Interviewer: The target is a TusA family sulfurtransferase from Bacillales, with this sequence: MSEPTVTESVDARGSYCPGPLMELVKTIKSAQVGDVIEILSNDEGSAKDIPVWVKKMKHELVYRKKVNDYWKIAIRKKH

The starting antibody Fv, numbered sequentially along each chain, is: VH: EVQLLESGGGLVQPGGSLRLSCAASGFTDSKQMMAWVRQAPGKGLEWVSLLLDYGNRTYYADSVKGRFTISRDNSKNTLFLQMNRLRVEDTAVYFCVRNIRKGNYALHLWGRGTLVTVSS VL: DIQMTQSPSTLSASVGDRVTMTCRASQTILHFVAWYQQKPGKAPKLLIYQASKLASGIPSRFSGSGSGTEFTLTISSLQPDDVATYYCQQALLDITFGLGTKVEIK

In silico complex, binder last:
């Protein structure tokens, strides 16, 4: 199974909720439709909130996986 | 307890510049966000700018973009707001604010404010 | 851009009354809402964070609720010390305050 090409990866490790989501929202605003934005976070609250926000905003959650002590969360801008 | 004290306010003509400072005392190791919030006389609260501790990321309200710059010194104890090309509409009390609790961006600490008056 | 609409703009009530004010966001902000109390000539004071959590030192008569786009601050039994202006605030993008609700004793 191949993973999509990440257009931009944002390292938000060290920040707490809602910081990582705030960075994701800002990055999506300047991205093109179809872009894949990855966010790195070691905050458990953010790992729960980002997928909820992505769904409510009707973007696509590409993956959400834990790598050792942090999360990689990728979304595709749909609009 | 951590205390915030703003300085640098005053009377300035339209088009002028001011630099606000905010000194923190006490231990603030758990903070995530530092910001400036202003309040025009008789009006509500308006955020101006914020700085996230991680990555030194900065954000600005549309009304001040390109004119104001938020920064901090190397010690992270002093927050600055450089205000250029000031307008009458920038007249307000400017509050320095910080969060201190992990997991939220609520504005826990507020300074007393410093008045900026922009008038000819 | 997220707009925060507070209502009512002014609220008059008697001591002991249950007082409710609302804040509506123009799009979902999940639970990223805080409430502040401000008295004339003073800096605002944090009351509620993350929509429903009481800040340290705040009396238990204050409570918050809501998620998504609609949020409520409640004072279960209004006291004279609660005469103030109350602001909601979101911290998702371009942190925004509501215009405030002024609470008065009639």
């Amino acid at each position: 199974m191949s993973e999509p090409t990440v257009t931009e990866s944002v390292d938000a490790r060290g920040s707490y909720c809602p910081g990582p989501l705030m960075e994701l929202v800002k990055t999506i605003k300047s991205a093109q439709v179809g872009d894949v934005i990855e966010i790195l976070s070691n905050d458990e609250g953010s790992a729960k909130d980002i997928p909820v926000w992505v769904k409510k905003m009707k973007h696509e959650l590409v993956y959400r996986k834990k790598v050792n002590d942090y999360w990689k969360i990728a979304i595709r801008k749909k609009h | 307890e951590v205390q915030l004290l703003e300085s640098g306010g005053g009377l300035v003509q339209p088009g002028g510049s001011l630099r606000l400072s905010c000194a923190a005392s006490g231990f603030t190791d758990s903070k995530q966000m530092m910001a400036w919030v202003r309040q025009a006389p008789g009006k509500g609260l308006e955020w101006v700018s914020l700085l996230l501790d991680y990555g030194n990321r900065t954000y600005y309200a549309d009304s001040v973009k390109g004119r104001f710059t938020i920064s901090r010194d190397n010690s992270k104890n002093t927050l600055f707001l450089q205000m250029n090309r000031l307008r009458v509409e920038d007249t307000a009390v400017y509050f320095c604010v910080r969060n201190i609790r992990k997991g939220n961006y609520a504005l826990h600490l507020w300074g007393r404010g410093t008045l900026v008056t922009v008038s000819s | 851009d997220i707009q925060m609409t507070q209502s009512p703009s002014t609220l008059s009530a008697s001591v002991g009354d249950r007082v409710t004010m609302t804040c509506r966001a123009s799009q979902t902000i999940l639970h990223f809402v805080a409430w502040y109390q401000q008295k004339p000539g003073k800096a605002p004071k944090l009351l509620i964070y993350q929509a429903s959590k009481l800040a340290s030192g705040i009396p238990s008569r204050f409570s918050g609720s809501g998620s998504g786009t609609e949020f409520t601050l409640t004072i279960s039994s209004l006291q004279p010390d609660d005469v103030a202006t109350y602001y909601c605030q979101q911290a998702l993008l371009d942190i925004t305050f509501g215009l405030g609700t002024k609470v008065e004793i009639k």

Designer: Every structure and effect described here is computed, not measured, and comes from assessing a modelled interface.

Interviewer: What does L to W at position 92 of VL, in CDR-L3, do?

Designer: It is predicted to be severely damaging. The leucine rests against L21 in a target helix, whereas the tryptophan variant cannot be placed on the target with confidence. Both side chains are hydrophobic, so the likely difficulty is fitting a broad, rigid ring into that space. The starting design remains the running best.

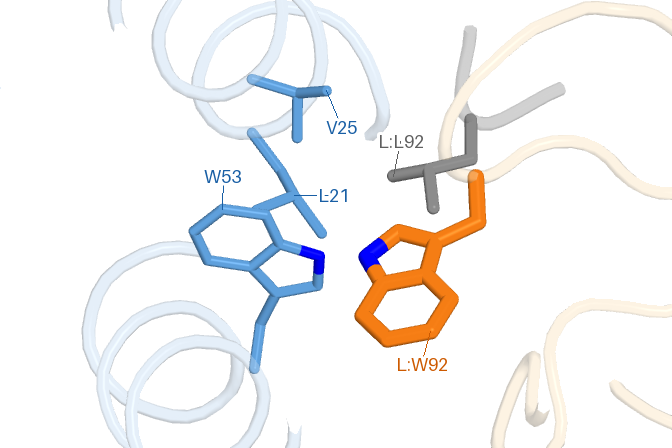
VL L92W beside target L21, V25 and W53, with the old side chain gray, the new one orange and the target's residues blue. These views use one predicted model apiece and draw its polar contacts as dashes; the description keeps to bonds found in a majority of the models.

Interviewer: What about I to R at VL position 95, in the same loop?

Designer: That variant ranks higher and becomes the running best. The isoleucine only grazes target M22, and the arginine has no consistent contact with the target in this model. The contacts therefore don't explain the gain, though an indirect effect on the loop is possible.

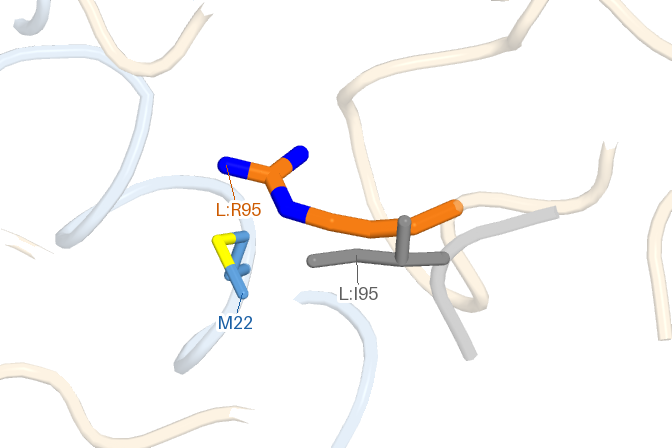
VL I95R with target M22.

Interviewer: And L to Q at VL position 93?

Designer: The substitution is predicted to be advantageous, and it joins R95 in the running best. Glutamine lies against target V25 just as leucine does, so this contact doesn't seem to need a fully hydrophobic side chain. Elsewhere, VH T58 gains a backbone hydrogen bond to target K26, which may reflect a small adjustment in how the antibody sits.

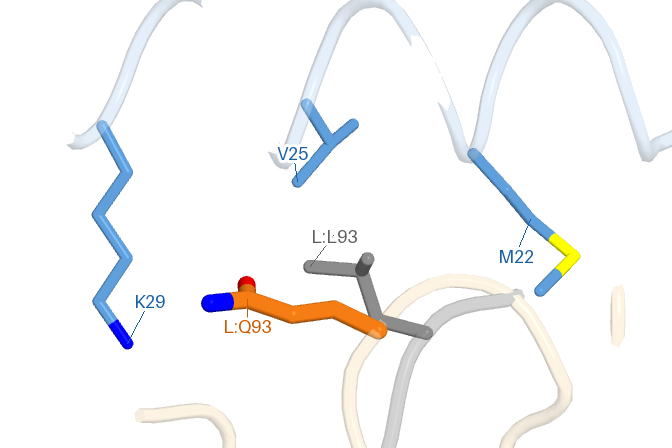
VL L93Q with target M22, V25 and K29.

Interviewer: How does T to I at VH position 58, in CDR-H2, fare?

Designer: It ranks about level with the running best and is not kept. The backbone hydrogen bond to target K26 gives way to a faint contact with the same residue. Since the ranking holds, that bond is probably not essential, and it may not be the whole reason Q93 helps.

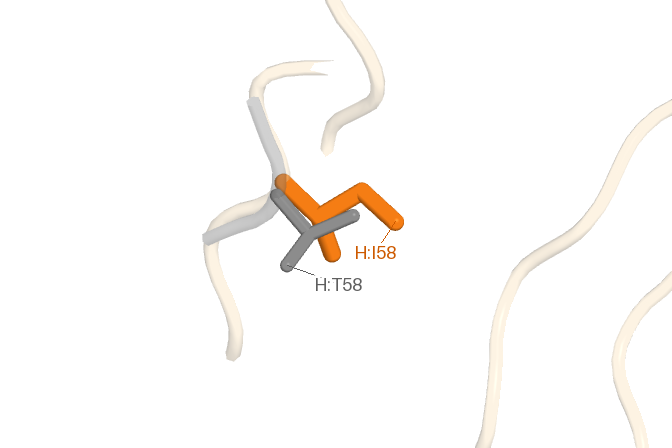
VH T58I, with no target residue near enough to be drawn.

Interviewer: What happens with R to K next door, at VH position 57?

Designer: Lysine is predicted to be tolerated, with no gain, so arginine stays. The arginine lies against target E23, forms a salt bridge with it and hydrogen-bonds to the backbone of target D11. Lysine keeps only the packing against E23. A long, positive side chain near that acidic residue may be enough, even without those specific bonds.

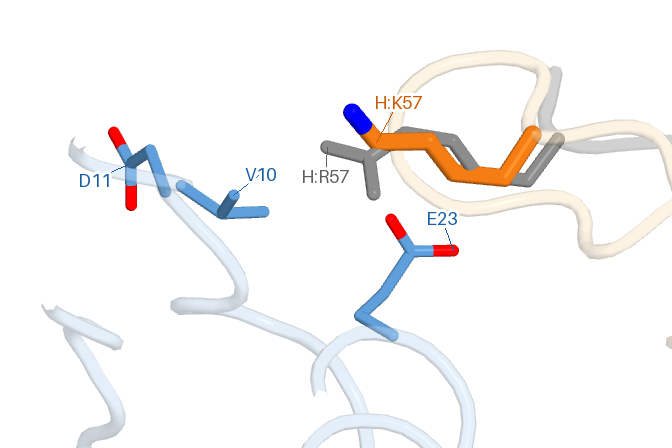
VH R57K with target V10, D11 and E23.

Interviewer: And the opposite swap, K to R at VH position 102, in CDR-H3?

Designer: The ranking is essentially unchanged, and lysine is retained. It leans on Y16 in a target loop, while arginine only brushes that ring. The charge is preserved, and the closeness of this contact appears to matter little.

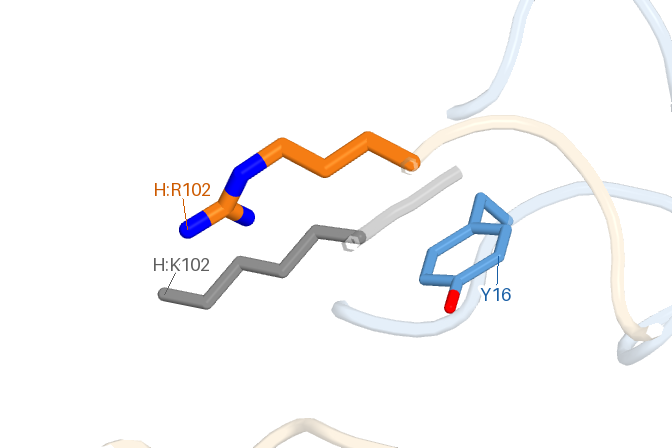
VH K102R with target Y16.

Interviewer: What does the model make of R to F at VH position 57?

Designer: This variant ranks far lower and is discarded. No reliable binding arrangement emerges to replace the one in which arginine reaches target D11 and E23. Phenylalanine has neither a charge nor a side-chain hydrogen-bond donor to offer these acidic surroundings. Given that lysine is tolerated, I infer that the position wants positive charge, flexibility or both.

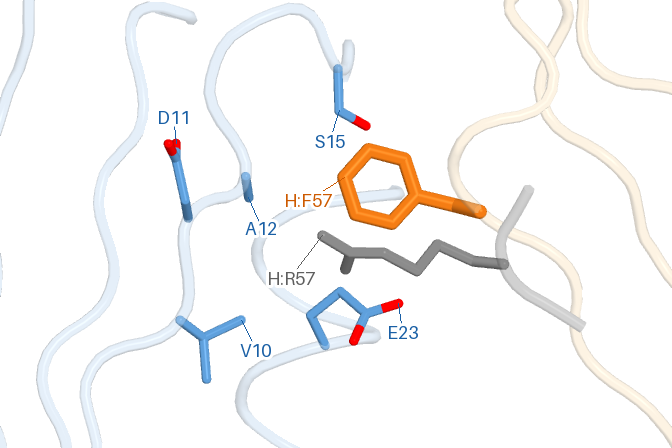
VH R57F with target V10, D11, A12, S15 and E23.

Interviewer: How about G to E at VH position 103, in CDR-H3?

Designer: It is predicted to be tolerated, but the running best keeps its glycine. That residue skims target Y16 and C17, and glutamate skims only C17. There seems to be room for a larger, charged side chain, but it finds no useful partner.

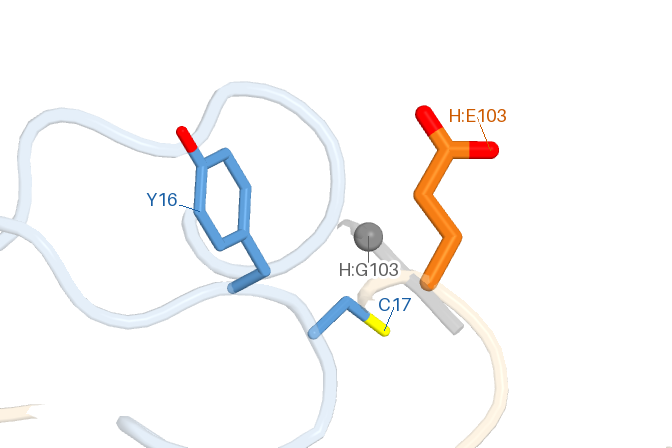
VH G103E with target Y16 and C17.

Interviewer: What comes of D to G at VL position 94, in CDR-L3?

Designer: Glycine ranks higher, so the running best now carries Q93, G94 and R95 in VL. Neither aspartate nor glycine makes lasting contact with the target. A contact with target M22, which VL R95 has picked up in the preceding running best, actually disappears. Removing a charge or freeing the backbone could help the loop settle, but the contacts offer no explanation.

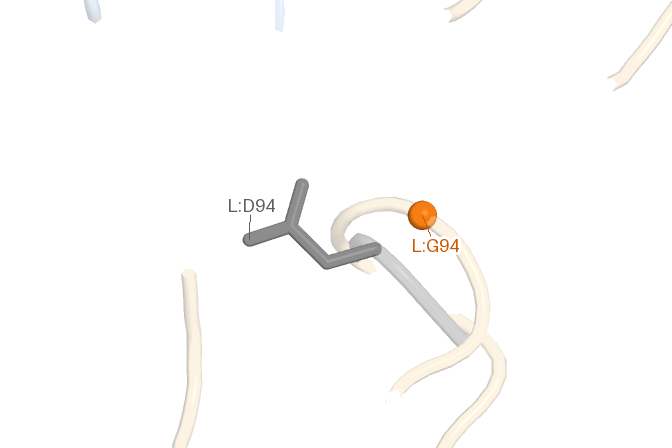
VL D94G, with no target residue within drawing range.

Interviewer: What about L to V at VL position 92?

Designer: The prediction is that valine is heavily damaging, and leucine stays. With leucine resting on target L21 the complex can be modelled, but with valine its arrangement is uncertain. Valine is shorter and branches close to the backbone, so it may fail to reach. Alongside the tryptophan result, this suggests a narrow tolerance for size.

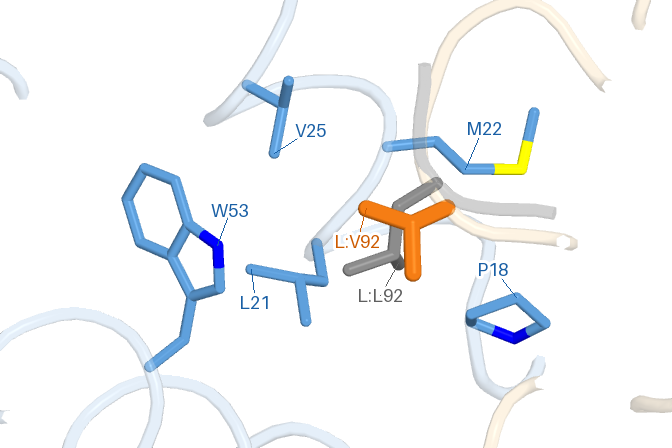
VL L92V laid onto the earlier design's pose, with target P18, L21, M22, V25 and W53.

Interviewer: And L to E at VH position 52, in CDR-H2?

Designer: It ranks much lower and is dropped. The leucine makes only glancing contact with target M22. Glutamate gains a hydrogen bond to target S15, but brings its negative charge close to target E23. Meanwhile VH Y54 loses its contact with A12 and VH T58 its bond to K26, although VH Y105 gains contact with M22. Repulsion probably unsettles CDR-H2, costing more than the new hydrogen bond returns.

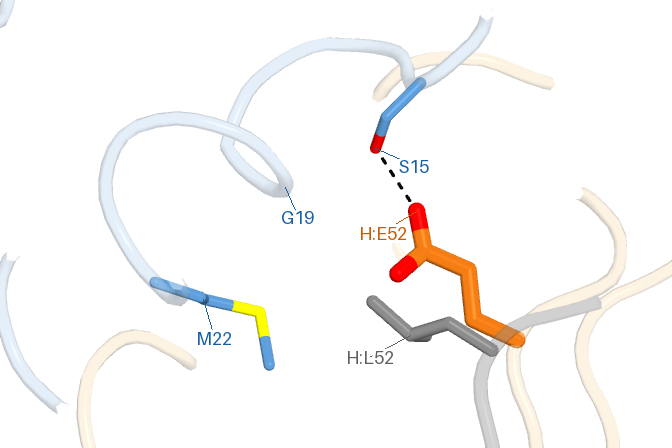
VH L52E with target S15, G19 and M22.

Interviewer: What is the effect of A to S at VL position 91, in CDR-L3?

Designer: Serine is predicted to be damaging, so alanine is retained. Both lightly touch target P18 and M22, and the differences appear in VH. There, M33 gains contact with target P18, L50 with M22 and R101 with Y16, while K102 leaves Y16 and Y105 loses a hydrogen bond to S15. A hydroxyl beside those nonpolar target residues may disturb the surrounding fit, and the added contacts evidently don't compensate.

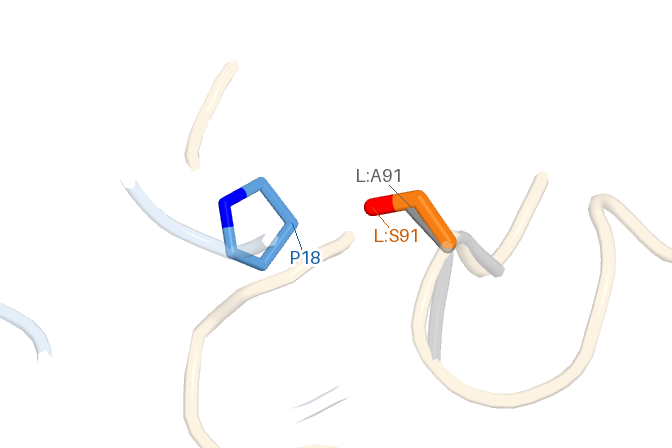
VL A91S with target P18.

Interviewer: How does Q to D at VL position 93 compare?

Designer: It is predicted to be tolerated, ranking about the same, and glutamine stays. Aspartate keeps the contact with target V25 and also reaches K29 on the same helix, forming a salt bridge. That pairing brings no net gain, perhaps because charges near the edge of an interface are already well satisfied by water.

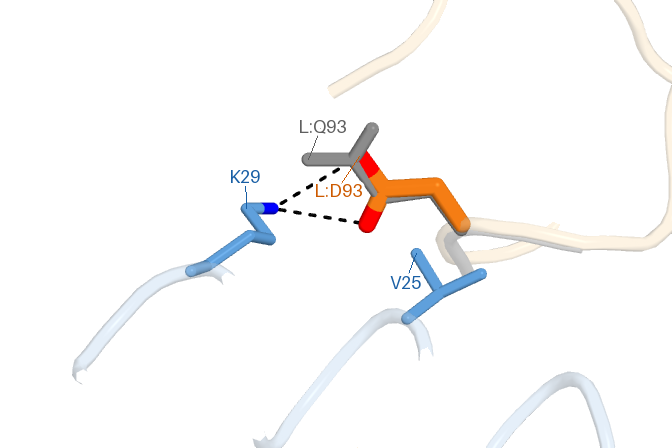
VL Q93D with target V25 and K29.

Interviewer: What about H to N at VL position 31, in CDR-L1?

Designer: That variant ranks far lower, leaving the running best as it is. Histidine only just meets target D49, yet with asparagine the model finds no convincing placement for the antibody. So faint a contact doesn't account for the drop. The histidine might support the loop that holds VL L30 and F32 against the target.

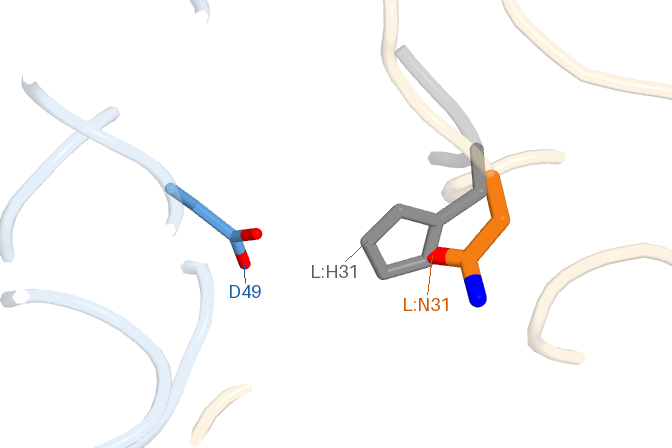
VL H31N superimposed on the earlier design's pose, with target D49.

Interviewer: And L to M at VL position 92?

Designer: Methionine is predicted to be strongly damaging, and it is not adopted. It preserves leucine's contact with target L21 and even extends to W53, so the contacts alone don't explain the loss. With tryptophan, valine and methionine all ranking far lower, I infer that leucine's particular branched shape matters more than hydrophobicity or reach.

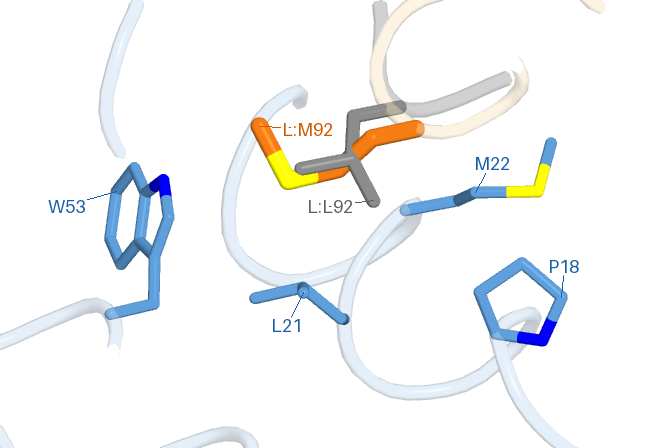
VL L92M with target P18, L21, M22 and W53.

Interviewer: What does Y to V at VH position 54, in CDR-H2, do?

Designer: The variant ranks much lower, so tyrosine remains. Its ring covers A12 and S15 in the target loop, and the valine variant yields no dependable model of the complex. Those small target residues probably leave a surface that a broad aromatic side chain can cover and a short one cannot.

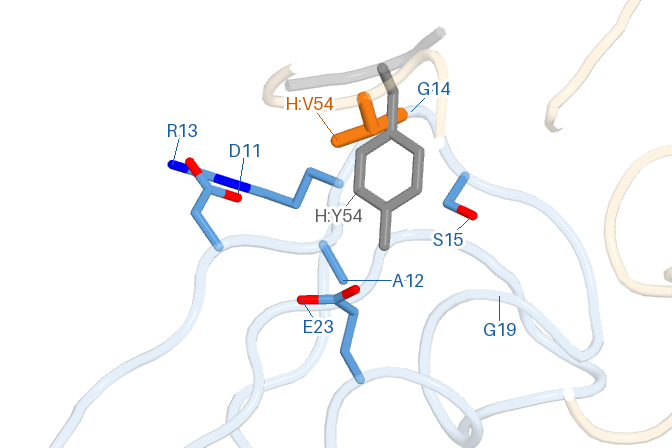
VH Y54V placed on the earlier design's pose, with target D11, A12, R13, G14, S15, G19 and E23.

Interviewer: And Y to F at VH position 105, in CDR-H3?

Designer: It is predicted to be severely damaging and is set aside. Tyrosine hydrogen-bonds to target S15 and sits against Y16 and G19. With phenylalanine the antibody shifts, and the ring meets target T5 instead. VL L30 also loses its contact with K56, and VL F32 with D49. Only a hydroxyl has been removed, which suggests that its hydrogen bond helps fix the whole orientation.

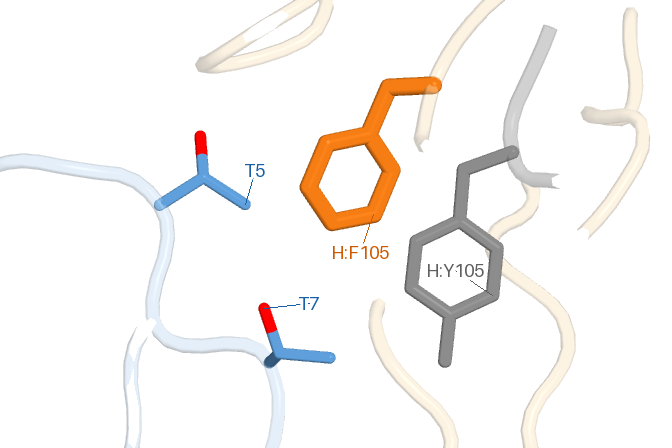
VH Y105F with the old binder laid onto the new pose, showing target T5 and T7.

Interviewer: Which design comes out best overall?

Designer: The one with three VL substitutions: L to Q at position 93, D to G at position 94 and I to R at position 95. It ranks far higher than the start, although its predicted interface is only moderately confident. Its sequence is: VH: EVQLLESGGGLVQPGGSLRLSCAASGFTDSKQMMAWVRQAPGKGLEWVSLLLDYGNRTYYADSVKGRFTISRDNSKNTLFLQMNRLRVEDTAVYFCVRNIRKGNYALHLWGRGTLVTVSS VL: DIQMTQSPSTLSASVGDRVTMTCRASQTILHFVAWYQQKPGKAPKLLIYQASKLASGIPSRFSGSGSGTEFTLTISSLQPDDVATYYCQQALQGRTFGLGTKVEIK

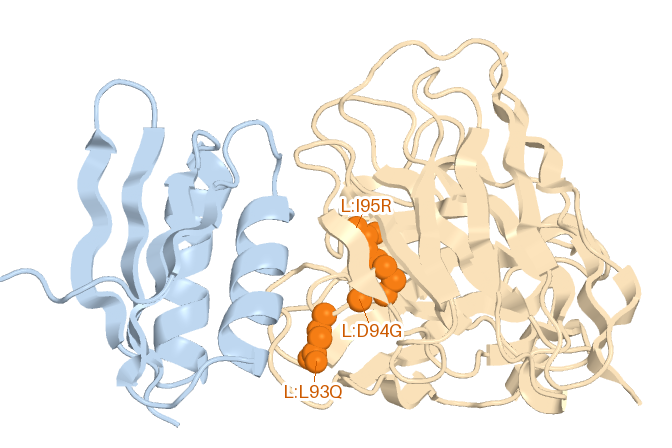
The whole final complex, with the target pale blue, the binder pale orange and the side chains that differ from the start as orange spheres.

Interviewer: So what does this target want from a binder?

Designer: The predictions favor aromatic cover for the target loop from A12 to P18. VH Y54 lies over A12 and S15, and VH Y105 brings both a ring for Y16 and G19 and a hydroxyl for S15. On the adjoining helix, they favor leucine specifically at VL 92 against L21, and a long, positive side chain at VH 57 beside E23. VL 93, over V25, accepts glutamine or aspartate, and the neighbouring G94 and R95 are favored for reasons the contacts leave unclear.

Other modelled contacts are untested by substitution. VH Y59 meets target M22, E23 and K26, VL F32 meets C17, P18 and D49, and VL T28 and L30 lie along the helix bearing K56.

The predictions argue against a negative charge at VH 52 near target E23, phenylalanine at VH 57 or 105, valine at VH 54, and reshaping VL 92. They also favor keeping VL H31 and A91, however slight their contacts look. The substitutions at VH 58, 102 and 103 make little difference, and an added hydrogen bond or salt bridge does not by itself raise the predicted ranking.